Student: The target is the acyl-CoA thioester hydrolase YbgC from the PVC group, with this sequence: MTATRQGIVHYRVPYADTDQMGVVYYGNYLTYFERSRNELMRACGLTYKEFEAKKLMLPVVHASIDYKNPARYDDELEIVAELAWLRGVRMQVNCRVTCKEVLLAEGYTIHAIISSETRKPVRLPEDVQDVLTGNG

The starting minibinder has this sequence: GITLEEATRFAKQLADGLIKVSGLKEGDIISFTAKFPLGENPKDKAIFPIRIYKKNGKNIFVAKRIVYLNGKERVEDVDLN

Predicted structure:
Amino acid sequence: MTATRQGIVHYRVPYADTDQMGVVYYGNYLTYFERSRNELMRACGLTYKEFEAKKLMLPVVHASIDYKNPARYDDELEIVAELAWLRGVRMQVNCRVTCKEVLLAEGYTIHAIISSETRKPVRLPEDVQDVLTGNG
Amino acid sequence: GITLEEATRFAKQLADGLIKVSGLKEGDIISFTAKFPLGENPKDKAIFPIRIYKKNGKNIFVAKRIVYLNGKERVEDVDLN
């Protein structure tokens, strides 16, 4: 039996994230994606901190965001990440940001998988790959 | 939706956010695409393909905007530096 794993963050928008009109500064959306991606890894059973302790890094090599509706001060956001694919030395994580079930933004990041020791692309150890993909 | 001027400003904000969360080094290139709705027609949009690299300690942006308006596409260079 296979279950879809999700990283879910619930976040009340503070003024610190917004411009003078109360609209979320768009640079913050990538931070929102990062938070949910970290929660995805936690839900899979391997936090990003533990991933780094294995001398692995996931630098972003591509990002795409499709902006639909603005987020505003005091909105309660739901930010959801899912693993889209893991192939060779790359992986993609999809993210959605909603407020009261209204889609505000959706997108994805593509990451290179690298060794922090060599700074070169590396395939994940099979046990780490199994944790992230849910293979049993 | 928003105006094209607003979308262009917001694309820069998103690119800056990507730099903040990345570890961009000399010789690295990060690509980024931002898409925004324009006005009220759901088919009208602006798409910003952006490449970011570091040279001599400075972040350099190479960007275009692809504007879909009234069923037509136009491509324009955009200076985000």
């Amino acid at each position: 039996m296979t279950a879809t794993r999700q990283g879910i963050v619930h976040y009340r928008v503070p003024y610190a994230d917004t411009d003078q009109m109360g609209v979320v500064y768009y640079g913050n959306y990538l931070t929102y994606f990062e938070r949910s991606r970290n929660e995805l890894m936690r839900a899979c059973g391997l936090t990003y901190k533990e991933f780094e302790a294995k001398k692995l890094m996931l630098p972003v090599v591509h990002a795409s965001i499709d902006y639909k509706n603005p987020a505003r001060y005091d909105d309660e956001l739901e930010i959801v990440a899912e693993l889209a694919w893991l192939r060779g030395v790359r992986m993609q994580v999809n993210c959605r940001v909603t407020c009261k079930e209204v889609l505000l933004a959706e997108g994805y990041t593509i990451h290179a998988i690298i060794s922090s020791e060599t700074r070169k692309p590396v395939r994940l150890p099979e046990d780490v790959q199994d944790v992230l993909t849910g293979n049993g | 939706g928003i105006t094209l001027e607003e979308a262009t400003r917001f694309a820069k904000q998103l690119a800056d956010g990507l730099i903040k969360v990345s570890g961009l080094k000399e010789g690295d290139i990060i690509s980024f695409t931002a898409k925004f709705p324009l006005g009220e027609n759901p088919k009208d949009k602006a798409i910003f393909p952006i490449r970011i690299y570091k040279k001599n300690g400075k972040n350099i942006f190479v960007a275009k905007r692809i504007v879909y308006l009234n069923g037509k596409e136009r491509v324009e260079d955009v200076d985000l530096n």

All structures and binding changes here are computed predictions, not experimental observations. What does the binder edit Q13E do in the first round?

Tutor: It is predicted to be tolerated, with no real change. Q13, in the binder's first helix, hydrogen-bonds to the backbone of target Y26, whereas glutamate makes no lasting contact with the target. That bond therefore seems dispensable. The starting design remains the best design so far.

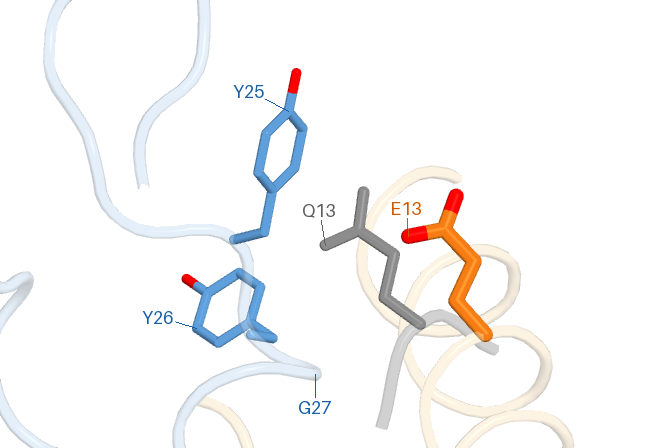
Binder edit Q13E is shown with the old side chain in gray, the new one in orange and target Y25, Y26 and G27 in blue. These views use one predicted model apiece and draw its polar contacts as dashes; the description keeps to bonds found in a majority of the models.

Student: What about D16V, in the same helix?

Tutor: The prediction is neutral. Neither aspartate nor valine keeps in contact with the target, which may be why trading a negative charge for a small hydrophobic group matters so little. The binder keeps D16.

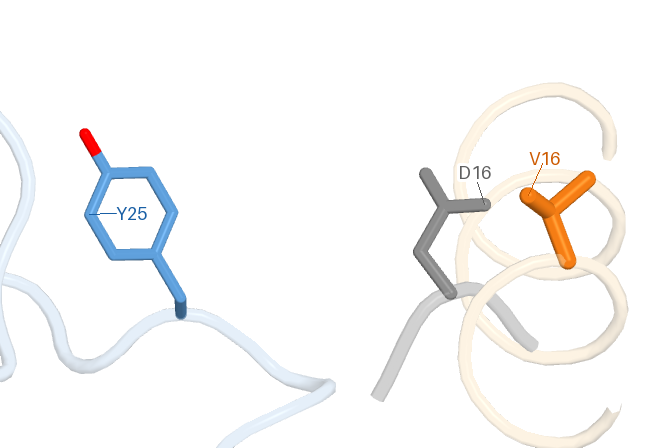
Binder edit D16V is shown with target Y25.

Student: How does L18S fare?

Tutor: It is predicted to be tolerated, but is not carried forward. From the first helix, L18 rests against target L30, V60 and A63, while the small, polar serine only grazes target G27. Binder F32 gains a contact with target L30, which might make up for some of the lost hydrophobic packing.

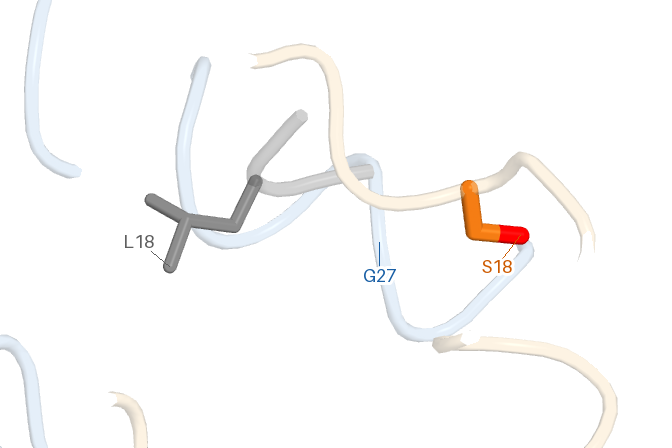
Binder edit L18S is shown with target G27, with the old binder laid onto the new pose.

Student: And F32W, in the binder's first strand?

Tutor: That edit is predicted to be severely damaging. Phenylalanine lies against target A63 and I65, and tryptophan keeps those partners and also reaches target L30, so the contacts alone do not explain the loss. Its binder neighbors, S31 and T33, pair with the target's strand through backbone hydrogen bonds, and a bulkier ring may be hard to fit beside that pairing. The edit is dropped.

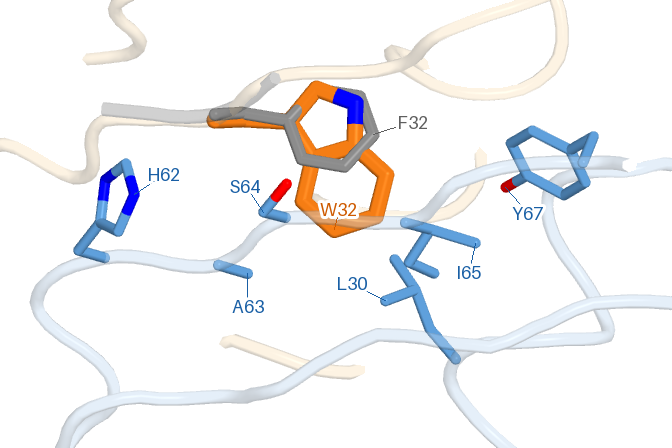
Binder edit F32W is shown among target residues including L30, A63 and I65.

Student: What happens with L14H?

Tutor: Predicted binding stays about level, so the edit is tolerated. L14, in the first helix, touches target Y26. Histidine instead meets target L30, I65 and Y67, and hydrogen-bonds to Y67. Perhaps the cost of partly burying a polar ring offsets these new interactions. The best design so far is still the starting one.

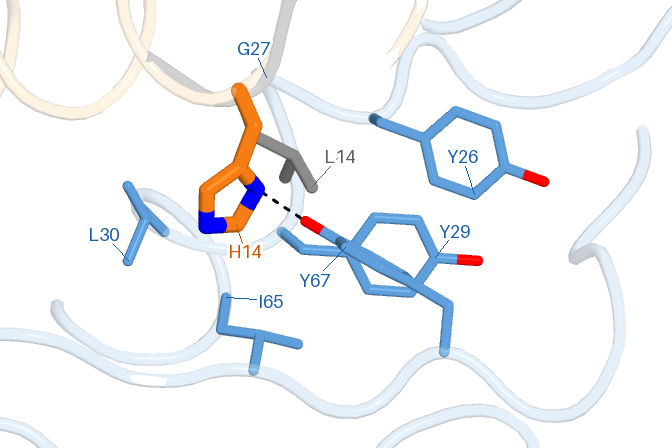
Binder edit L14H is shown with target residues including Y26, L30, I65 and Y67.

Student: What is the result for I30W?

Tutor: It is predicted to be damaging. I30, in the first strand, only brushes target V60 and V61. Tryptophan presses more fully against them, and binder L14 picks up a contact with target G27. Nothing in these added contacts accounts for the decline, though the large ring may fit this strand position less comfortably than isoleucine. I30 stays.

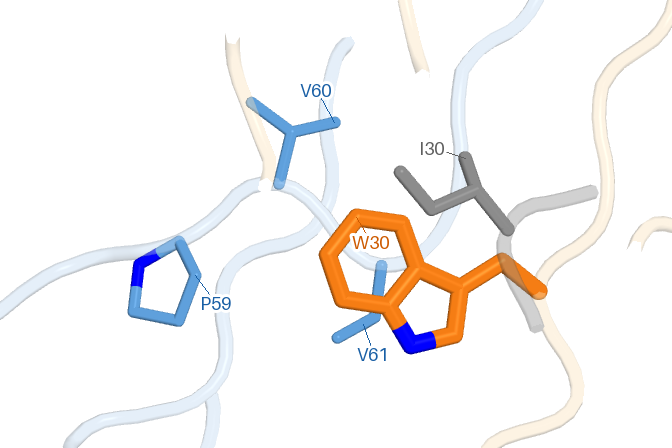
Binder edit I30W is shown beside target P59, V60 and V61.

Student: How does the round with F32L turn out?

Tutor: This edit is predicted to be strongly advantageous. Leucine keeps phenylalanine's contact with target A63 but gives up target I65, while binder L14 shifts from target Y26 to I65. With tryptophan far worse than phenylalanine and leucine far better, a reasonable inference is that space is limited here, and a smaller hydrophobic side chain lets the helix and strand settle against the target. The F32L variant becomes the best design so far.

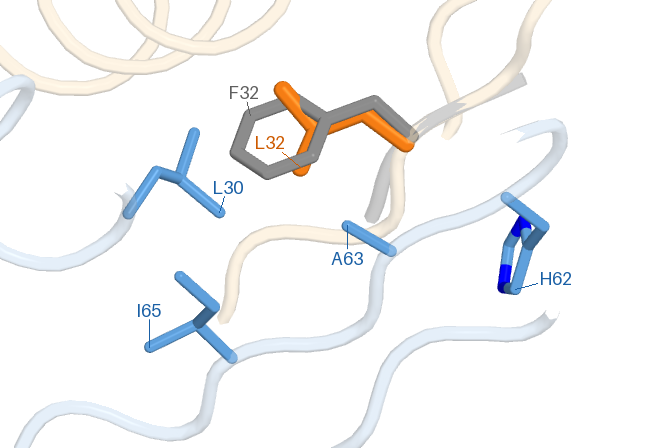
Binder edit F32L is shown with target L30, H62, A63 and I65.

Student: With L32 in place, what does T33I do?

Tutor: It is predicted to be tolerated, without a clear gain. Threonine and isoleucine both form backbone hydrogen bonds with target A63 and I65, and both touch target S64. Isoleucine adds target H62, and binder L18 gains target A63. Both residues are beta-branched and suit a strand, and the threonine hydroxyl appears unnecessary for the pairing. T33 is retained.

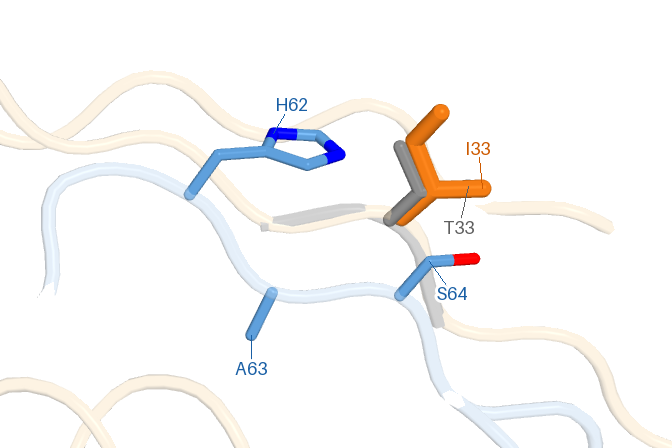
Binder edit T33I is shown alongside target H62, A63 and S64.

Student: And F10I, in the first helix?

Tutor: Little changes in the prediction, so it too is tolerated. Isoleucine leans on target Y26 as phenylalanine does. Elsewhere, binder P37 gains target Y67, but binder Q13 loses its hydrogen bond to the target Y26 backbone, and binder L14 and L18 lose target I65 and L30, respectively. An aromatic ring does not seem essential here. The edit is not kept.

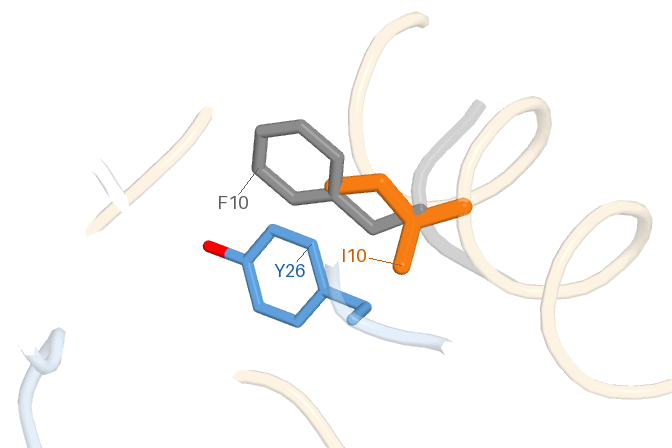
Binder edit F10I is shown next to target Y26.

Student: What comes of L14T?

Tutor: The edit is predicted to be advantageous. In the best design so far, L14 sits against target L30, I65 and Y67. Threonine concentrates on Y67, touching it and forming a hydrogen bond. Along the helix, binder L18 exchanges target V60 for A63, and binder V21 gains target T31.

The hydrogen bond may not be the whole reason, since histidine also bonds to target Y67 with no benefit, albeit in a binder that still has F32. Threonine's compact size may help by letting the helix reseat. L14T is carried forward together with F32L.

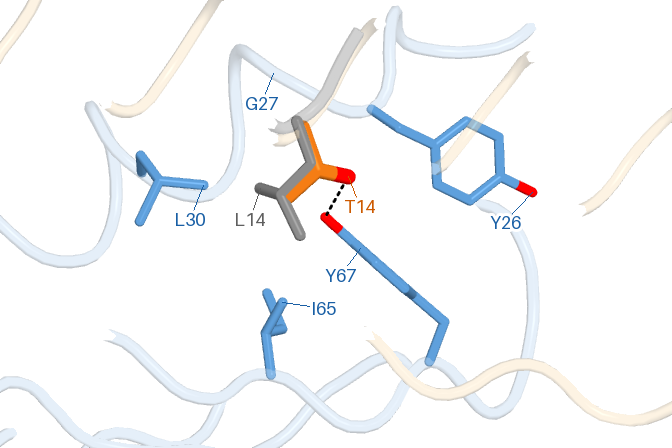
Binder edit L14T is shown with target Y26, G27, L30, I65 and Y67.

Student: On that background, how does S31F compare?

Tutor: It comes out about even, so it is predicted to be tolerated. S31 pairs with the backbone of target V61 and A63 and also hydrogen-bonds to target H62. Phenylalanine preserves the pairing and replaces the bonding to H62 with packing, while binder I30 loses touch with target V61. One way of engaging the histidine seems to substitute for the other. The binder keeps S31.

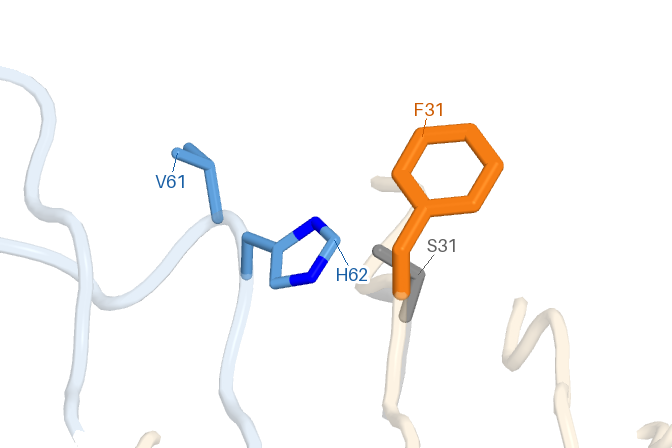
Binder edit S31F is shown beside target V61 and H62.

Student: What about T33Y?

Tutor: A neutral effect is predicted. Like isoleucine, tyrosine retains the backbone hydrogen bonds to target A63 and I65 and the contact with S64, and extends to target H62. Such different side chains faring alike suggests that this position contributes mainly through its backbone. The best design so far is unchanged.

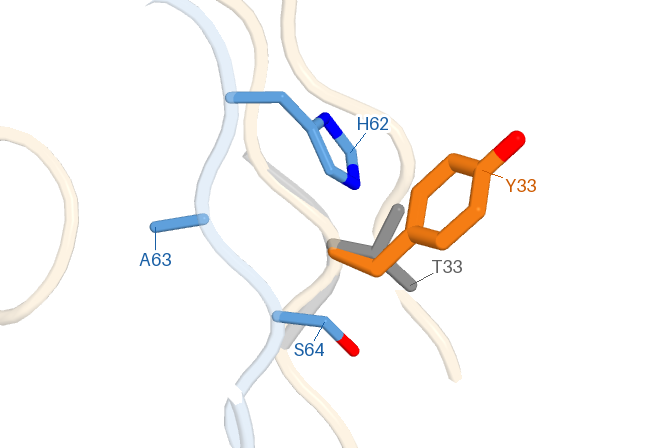
Binder edit T33Y is shown with target H62, A63 and S64.

Student: Further along that strand, what does F36M do?

Tutor: Methionine is predicted to be tolerated there. F36 contacts target Y26 and Y67 in this design, and methionine holds on to Y67 alone. A flexible hydrophobic side chain against that tyrosine appears to be enough, but it offers no advantage, so F36 stays.

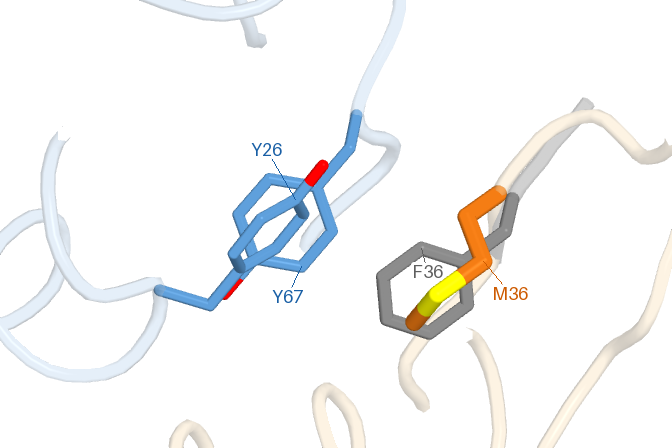
Binder edit F36M is shown with target Y26 and Y67.

Student: How does S31Y fare?

Tutor: It is predicted to be tolerated, leaving binding much as it is. Tyrosine keeps the backbone pairing with target V61 and A63, and lies against target H62 in place of serine's hydrogen bonds to it. Binder S22 gains target V60 as binder I30 loses target V61. As with phenylalanine, there seems to be room for a ring but no reward for it. The edit is set aside.

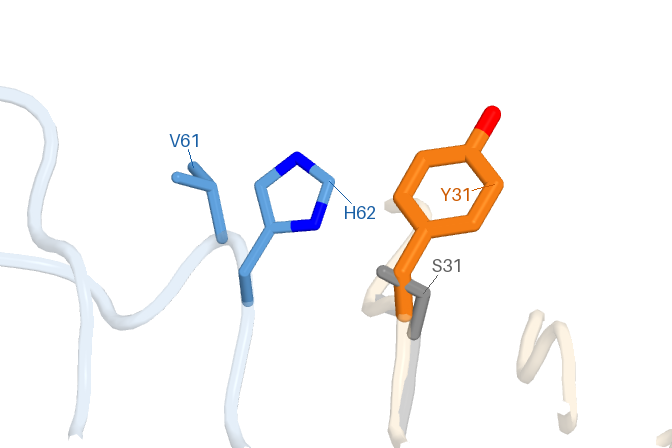
Binder edit S31Y is shown next to target V61 and H62.

Student: And L18I, back in the helix?

Tutor: No appreciable change is predicted. Leucine contacts target L30 and A63, and isoleucine adds target V60. Binder S22 also meets V60 and hydrogen-bonds to its backbone, while binder I30 parts from target V61. These additions bring no net benefit, in keeping with a position that also accepts serine in the starting design. L18 remains.

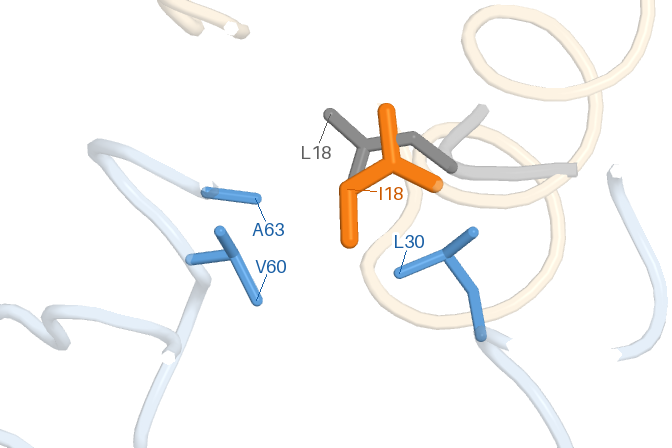
Binder edit L18I is shown among target L30, V60 and A63.

Student: What is the outcome of F36L?

Tutor: The prediction is that it is tolerated. Leucine reaches target Y26 and Y67 just as phenylalanine does. Together with the methionine result, this suggests that these tyrosines accept a hydrophobic partner whether or not it is aromatic. The edit is not carried forward.

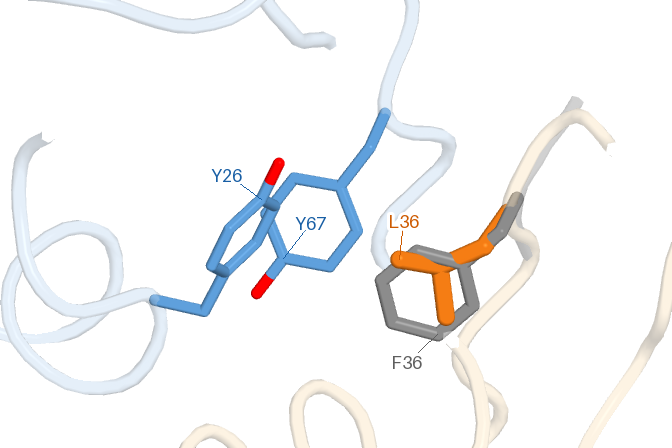
Binder edit F36L is shown beside target Y26 and Y67.

Student: Which design ranks highest overall?

Tutor: The one carrying F32L and L14T, which is predicted to bind far better than the starting design and has a confidently modelled interface. Its sequence is: GITLEEATRFAKQTADGLIKVSGLKEGDIISLTAKFPLGENPKDKAIFPIRIYKKNGKNIFVAKRIVYLNGKERVEDVDLN

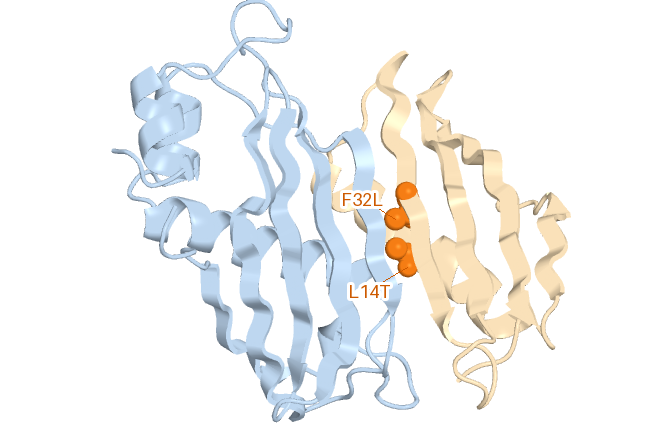
The whole final complex is shown with the target in pale blue, the binder in pale orange and the side chains changed by F32L and L14T as orange spheres.

Student: So what does this target want from a binder?

Tutor: The predictions favor a strand that pairs with the target's strand, with a helix lying alongside. Binder S31, T33 and K35 form the backbone hydrogen bonds to target V61, A63, I65 and Y67, and K35 adds a salt bridge to target D66, though no edit tests it. Binder F10, Q13 and F36 gather around target Y26, while binder L18 and V21 cover target L30 and residues near it.

The clearest preferences are for a modest hydrophobic side chain, leucine, at binder position 32, facing target A63, and a small polar one, threonine, at position 14, hydrogen-bonding to target Y67. Binder positions 31 and 33 accept small or aromatic residues with the pairing intact, positions 10 and 36 accept aliphatic replacements for phenylalanine, and positions 13, 16 and 18 are indifferent to the edits tried.

What the predictions advise against is bulk at binder positions 30 and 32, above all tryptophan. It touches more of the target in both places, yet predicted binding is weaker.